# Reading a nanobody interface on the anti-sigma F factor antagonist

Let us begin with the surface our binder covers: a mostly helical patch of the anti-sigma F factor antagonist from Eubacteriales, where leucines and an alanine lie among arginines and aspartates. The binder is a nanobody of 116 residues. Every structure and binding outcome here is computed, and none is measured.

The target: MLQSIRDGDRLIVRIDGELDHFCAQSVRRDLDALLLDRSIRTLILDFSSLTFMDSSGIGVVLGRYRLLRDRGGHVAIVGMNPHIARLFHMSGLDRIIRQLDKHQEAQA

The starting nanobody: QLQLVESGGGLVQAGGSLRLSCTASGSAYYMGWFRQGPGKEREFVAVITSSGGRTYYVDSVKGRFTISRDNAKNTLYLQMNSLKSEDTAVYYCAAGTGSYERVDYWGKGTRVTVSS

Predicted starting complex, target first:
């Protein structure tokens, strides 16, 4: 489930549980609706309560990276567990999306 | 072609309320409200999806504005309470049929002026 907090031009979205083929479309829709607000310059995805992610979840992240990049914004991720971090690395997203620890979240 | 007709704009004192309406000629994947203040770019206000009725708001209006829709009448509403001078704008009804990447249809707008 999504929880979001706005801080200036940053939107922090926590995704709990799993981000897989069952929920990826719904999560994508919710993020895109929030991002109709073009005053958002930075999307921070908080994965600290995310237990599982598959390739559908990678697609959600990549799509939001492209959306923000195309309008001069940024995407960052915080709180990946080792499984999700490995998937992120194997997909190549670690080379284009900044990974933050929790105290760096406030500086993004 | 989807046609959107707004109504309900007007002059209101700060702290007051207005209810905007938008009648659509058909259904849409989402409907929403944008606004354009004097000398500013058009900005997002709120959106509601056709299925599930999920709503999203820009932070500056959370707790003051409520978006809703009447599917039987193809009508979108924006209840605006505790109005402030910065809410002064032309308010546009918006609709999309396939994705949120861009708005597919716009209304002509209804003017809201909040006086102090």
């Amino acid at each position: 489930m999504l929880q979001s907090i706005r801080d200036g031009d940053r939107l922090i979205v926590r995704i709990d549980g799993e981000l897989d083929h069952f929920c990826a479309q719904s999560v994508r829709r919710d993020l895109d609706a929030l991002l109709l607000d073009r005053s958002i310059r930075t999307l921070i995805l908080d994965f600290s309560s995310l237990t599982f992610m598959d390739s559908s979840g990678i697609g959600v992240v990549l799509g939001r990276y492209r959306l923000l990049r195309d309008r001069g914004g940024h995407v960052a991720i915080v709180g990946m567990n080792p499984h999700i971090a490995r998937l992120f690395h194997m997909s190549g997203l670690d080379r284009i999306i900044r990974q933050l620890d929790k105290h760096q979240e406030a500086q993004a | 072609q989807l046609q959107l007709v707004e109504s309900g704009g007007g002059l209101v004192q700060a702290g007051g309320s207005l209810r905007l309406s938008c009648t659509a000629s058909g259904s849409a994947y989402y409907m929403g409200w944008f606004r354009q203040g004097p000398g500013k770019e058009r900005e997002f206000v709120a959106v509601i999806t056709s299925s599930g009725g999920r709503t999203y708001y820009v932070d500056s209006v959370k707790g003051r504005f409520t978006i809703s829709r009447d599917n039987a009448k193809n009508t979108l509403y924006l209840q605006m309470n505790s109005l402030k001078s910065e809410d002064t704008a032309v308010y546009y009804c918006a609709a999309g049929t396939g994705s949120y990447e861009r708005v597919d249809y716009w209304g002509k707008g209804t003017r809201v002026t909040v006086s102090s």

Numbering runs sequentially along each chain, without an antibody scheme. At the outset, binder residues Y30, F44, V47 and Y100 gather around target L36, while binder R54 and Y56 make polar contacts with target D30. Each candidate makes one substitution in the best design so far, which we call the reference.

## T to D at position 97

With T to D at position 97, the interface is predicted to become stronger. In the binder's CDR3 loop, threonine has no steady target contact, and aspartate only grazes target R29.

The pose shifts, however. Binder E101 gains a salt bridge to target R38, and binder R54 reaches target L2, while binder V47 leaves target L36 and binder Y56 leaves target D30. A negative charge may suit this arginine-rich neighborhood, but we cannot separate that from the rearrangement. D97 is carried forward.

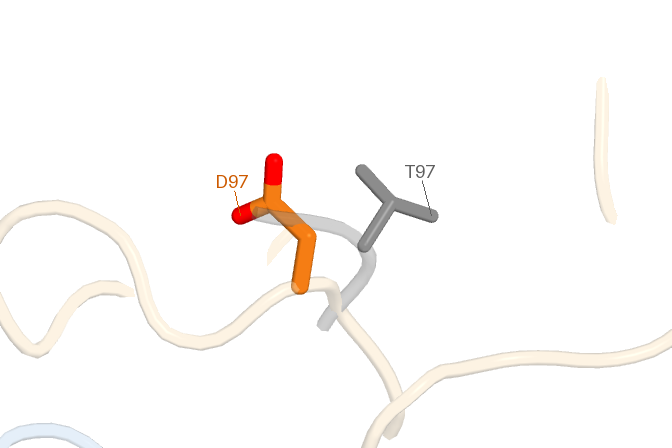
T to D at position 97, with the old binder laid onto the new pose, the old side chain gray and the new orange; target residues, blue in close-ups, are too distant to appear. Throughout, dashed lines are the polar contacts of just the one model drawn; only those that persist from model to model count as bonds in the text.

## V to K at position 103

Predicted affinity after V to K at position 103 stands below that of the reference. Valine lightly brushes target L36, and with lysine the binder cannot be placed reliably. A long, charged side chain may fit poorly beside that leucine. We keep valine.

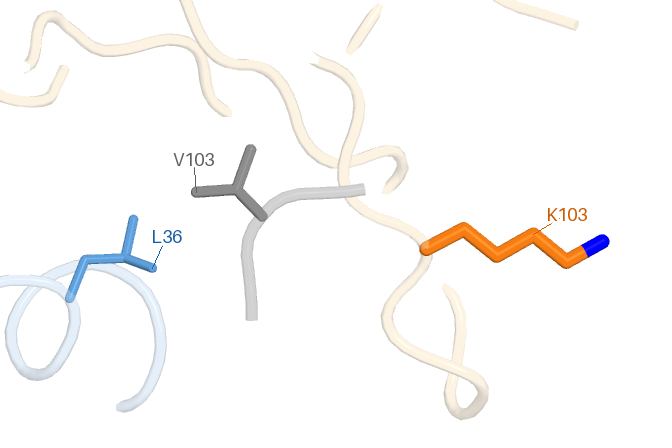
V to K at position 103, laid onto the earlier pose, with target L36.

## D to W at position 97

Our calculations indicate that D to W at position 97 strongly disfavors complex formation. Aspartate sits at the fringe of target R29, whereas tryptophan yields no dependable complex. Lost charge or added bulk could be responsible, and aspartate stays.

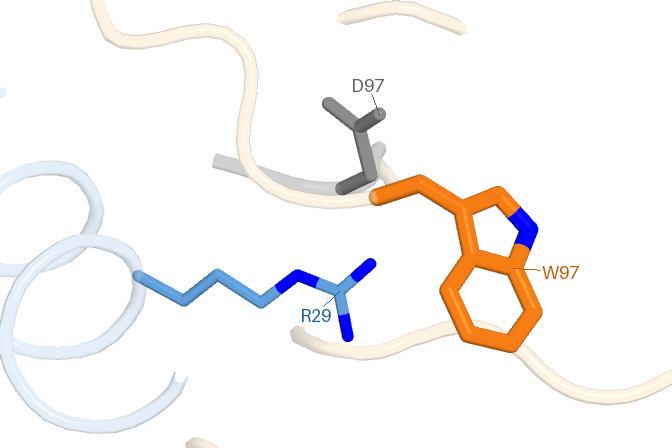
D to W at position 97, with target R29.

## E to K at position 101

In the models, E to K at position 101 appears to compromise binding. Glutamate lies against target L35 and L67 and forms salt bridges with target R38 and R71. Lysine keeps only the L67 contact and brings its positive charge near target R64, so repulsion plausibly contributes. The reference is unchanged.

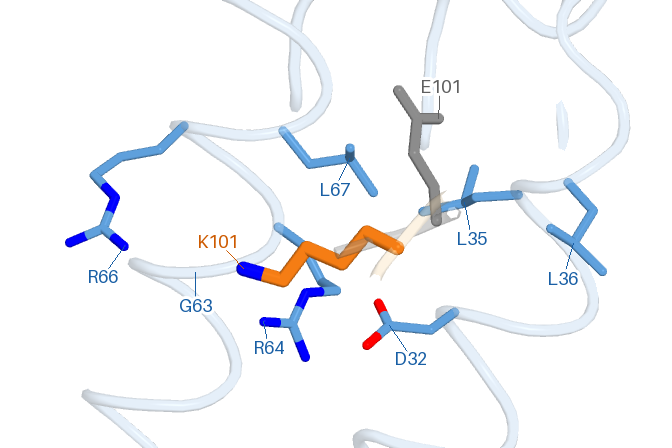
E to K at position 101, with target residues including L35, R64 and L67.

## V to F at position 103

Under V to F at position 103, the interface is expected to become much weaker. Valine's glancing contact with target L36 gives way to an uncertain binding arrangement. Since lysine also fares worse, the trouble may be size more than charge. Valine remains.

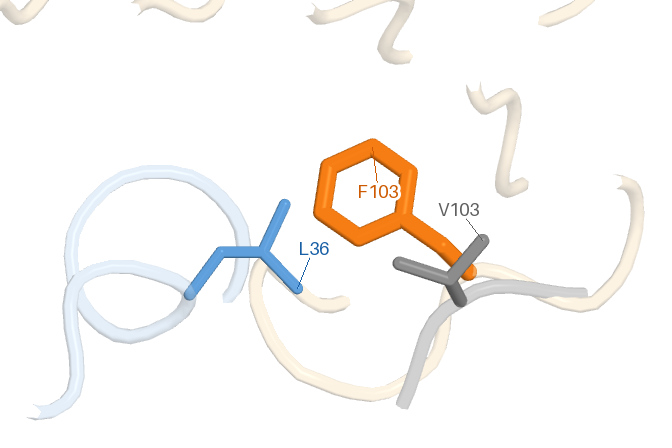
V to F at position 103, laid onto the earlier pose, with target L36.

## S to L at position 51

Computed affinity after S to L at position 51 stands about level with the reference. Serine, in CDR2, hydrogen bonds to target D30, while leucine finds no lasting partner. That bond therefore seems to contribute little overall, perhaps because water can replace it. We retain serine.

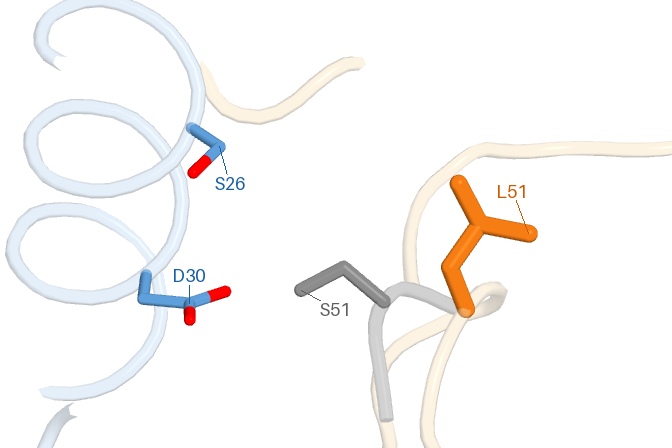
S to L at position 51, with target S26 and D30.

## S to H at position 99

Our calculations find S to H at position 99 roughly neutral toward complex formation. Serine skims target R28 and D32. Histidine hydrogen bonds to R28, as the backbone of binder G98 now does too. The cost of stripping water from these groups may cancel the benefit, and the substitution is not carried forward.

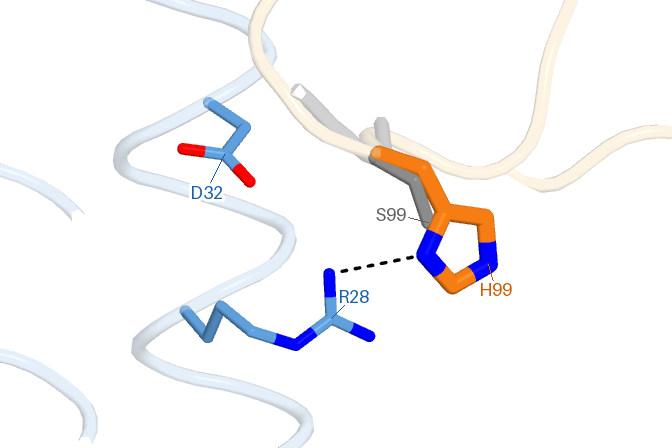
S to H at position 99, with target R28 and D32.

## G to A at position 98

As modelled, G to A at position 98 appears to impair binding. Glycine lies just within reach of target R28, R29 and D32, and alanine leaves the docking uncertain. The loop may need glycine's backbone freedom, or lack room for a methyl group. Glycine stays.

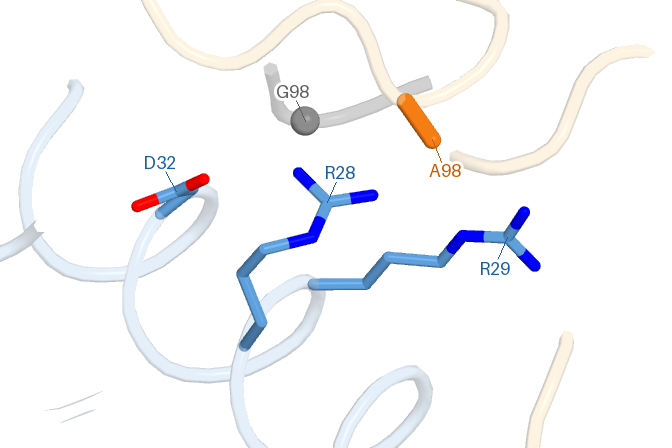
G to A at position 98, with target R28, R29 and D32.

## Y to F at position 29

With Y to F at position 29, the predicted interface becomes weaker. This CDR1 tyrosine rests against target R29 and hydrogen bonds to target D30. Phenylalanine lacks only the hydroxyl yet gives no trustworthy pose, suggesting that this group helps seat the binder. We keep tyrosine.

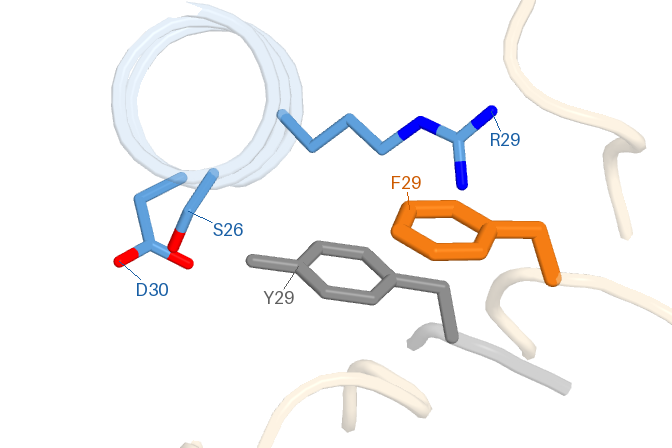
Y to F at position 29, with target S26, R29 and D30.

## Y to L at position 30

Expected affinity after Y to L at position 30 falls far below that of the reference. Tyrosine presses against target L36, and the leucine candidate has no well-defined placement. Hydrophobic character alone seems insufficient without the ring's reach or shape, so tyrosine remains.

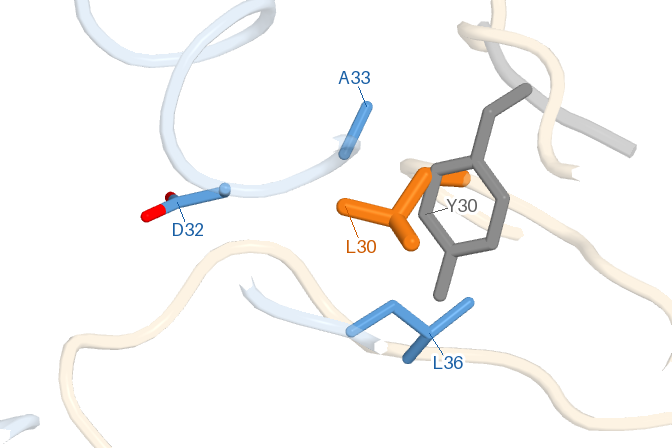
Y to L at position 30, with target D32, A33 and L36.

## E to G at position 101

Our calculations indicate that E to G at position 101 favors complex formation. Notice what glycine gives up: salt bridges to target R38 and R71, and packing against target L35 and L67. In exchange, its backbone hydrogen bonds to target R71, and the backbone of binder G98 bonds to target R28.

A more flexible loop may settle better, without the repulsion suspected for lysine. This candidate, with D97 and G101, becomes the reference.

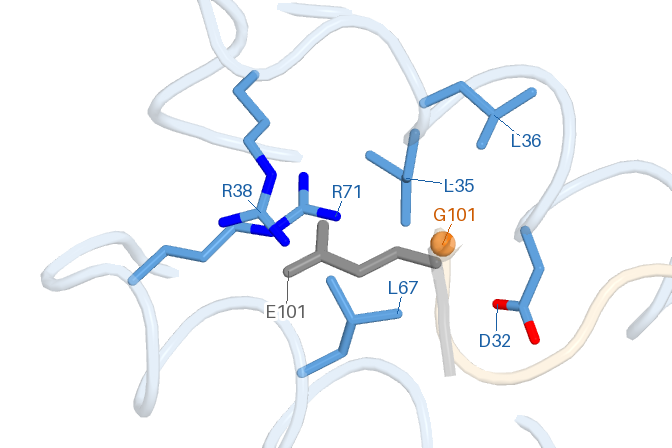
E to G at position 101, with target residues including L35, R38, L67 and R71.

## V to A at position 47

Under V to A at position 47, the interface is predicted to become much weaker. This framework valine sits against target A33, and with alanine no reliable complex emerges. Shortening the side chain probably leaves a gap, and we keep valine.

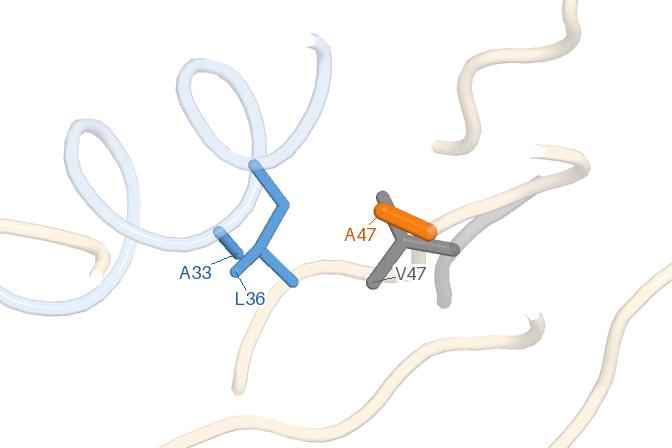
V to A at position 47, with target A33 and L36.

## V to I at position 47

Modelled affinity after V to I at position 47 stands below that of the reference. Isoleucine still meets target A33, but binder R54 loses its salt bridge to target D30, and binder G101 its bond to target R71. The extra carbon may nudge the surfaces apart. Valine, apparently the better size, stays.

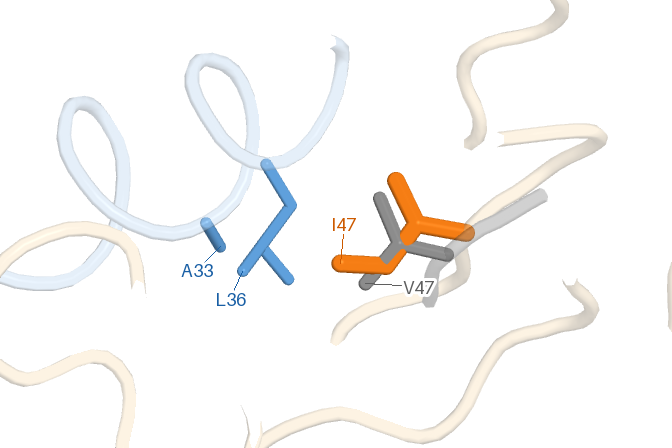
V to I at position 47, with target A33 and L36.

## Y to L at position 30, alongside G101

In the predictions, Y to L at position 30 appears to compromise binding severely in this reference too. Tyrosine here covers target A33 and L36, while leucine reaches only A33. Binder Y29 and Y56 also lose hydrogen bonds to target D30 and R6, respectively, and binder R54 stops packing against target L2. The ring seems to support the wider interface, and we retain it.

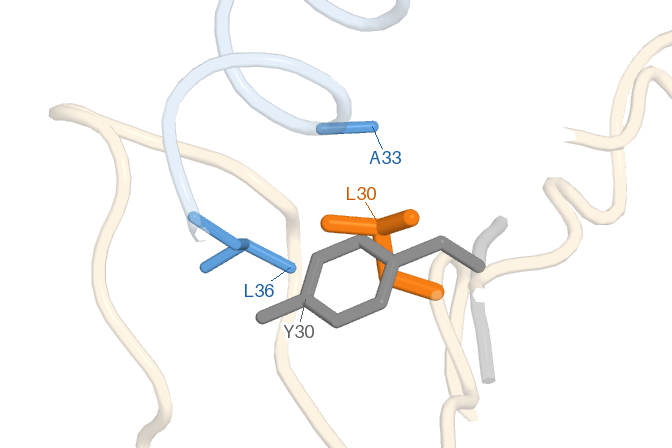
Y to L at position 30, with target A33 and L36.

## G to F at position 98

With G to F at position 98, the computed interface becomes far weaker. Glycine's backbone bond to target R28 is replaced by a ring against target L36, and the pose moves. Binder Y30 leaves target L36 for target R29, binder Y29 loses its bond to target D30, and binder V47 parts from target A33. One new contact apparently disrupts several useful ones, so glycine remains.

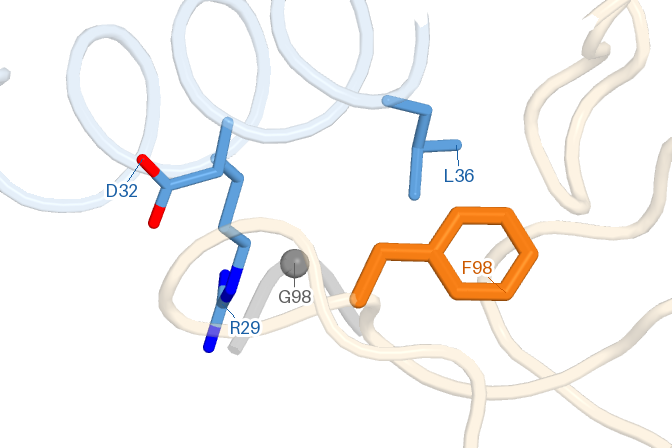
G to F at position 98, with target R29, D32 and L36.

## R to V at position 54

Predicted affinity after R to V at position 54 stands far above that of the reference. This CDR2 arginine forms a salt bridge with target D30, lies against target L2 and bonds to its backbone. Valine instead nestles against target D30 and L34. Elsewhere, binder Y100 gains a hydrogen bond to target D70, while binder Y30 releases target A33 and binder G98 loses its bond to target R28.

Compact packing against the helix may be worth more than a flexible side chain's salt bridge. V54 is carried forward.

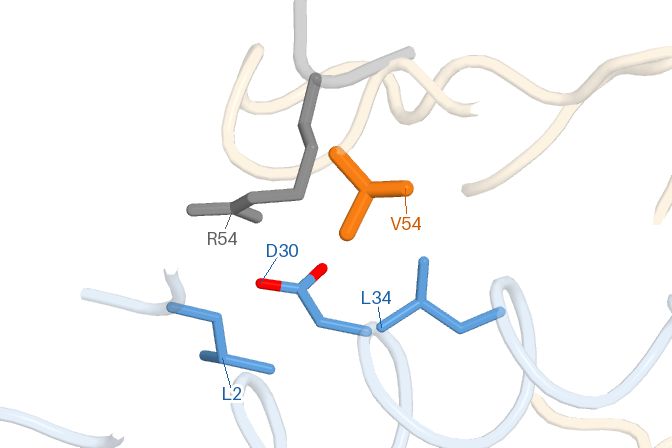
R to V at position 54, with target L2, D30 and L34.

## V54, D97 and G101 together

The best design overall combines R to V at position 54, T to D at position 97 and E to G at position 101. It is predicted to bind far better than the start, with a confidently modelled interface.

Its sequence: QLQLVESGGGLVQAGGSLRLSCTASGSAYYMGWFRQGPGKEREFVAVITSSGGVTYYVDSVKGRFTISRDNAKNTLYLQMNSLKSEDTAVYYCAAGDGSYGRVDYWGKGTRVTVSS

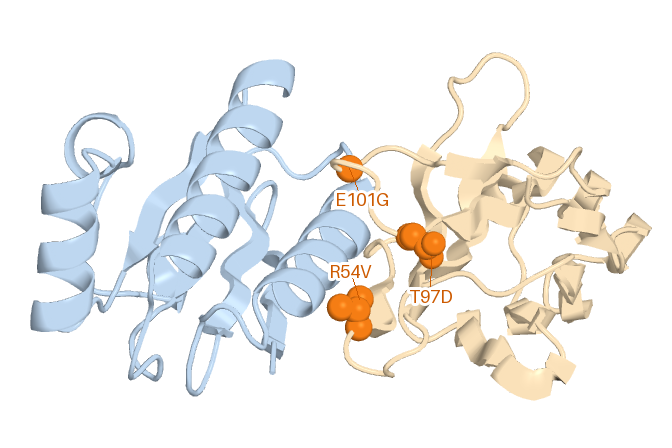
The whole final complex, with the target pale blue, the binder pale orange and side chains that differ from the start as orange spheres.

So what does this target want? The predictions favor nonpolar cover for its helix: binder Y30 and F44 on target L36, binder V47 on target A33, and binder V54 and Y56 on target L34. Tyrosines also supply hydrogen bonds, from binder Y29 to target D30, from binder Y56 to target R6 and D37, and from binder Y100 to target D70. Binder F44, Y56 and Y100 are never varied, so their importance is inferred from contacts alone.

In CDR3, the predictions favor aspartate at 97, glycines at 98 and 101, and valine at 103. Binder positions 51 and 99 tolerate the substitutions tried. The models advise against bulk at 97, 98 or 103, lysine at 101, resizing the valine at 47, and removing the hydroxyl at 29 or the ring at 30. At 54 and 101, they prefer a small residue that packs closely or bonds through its backbone to a long one that forms salt bridges.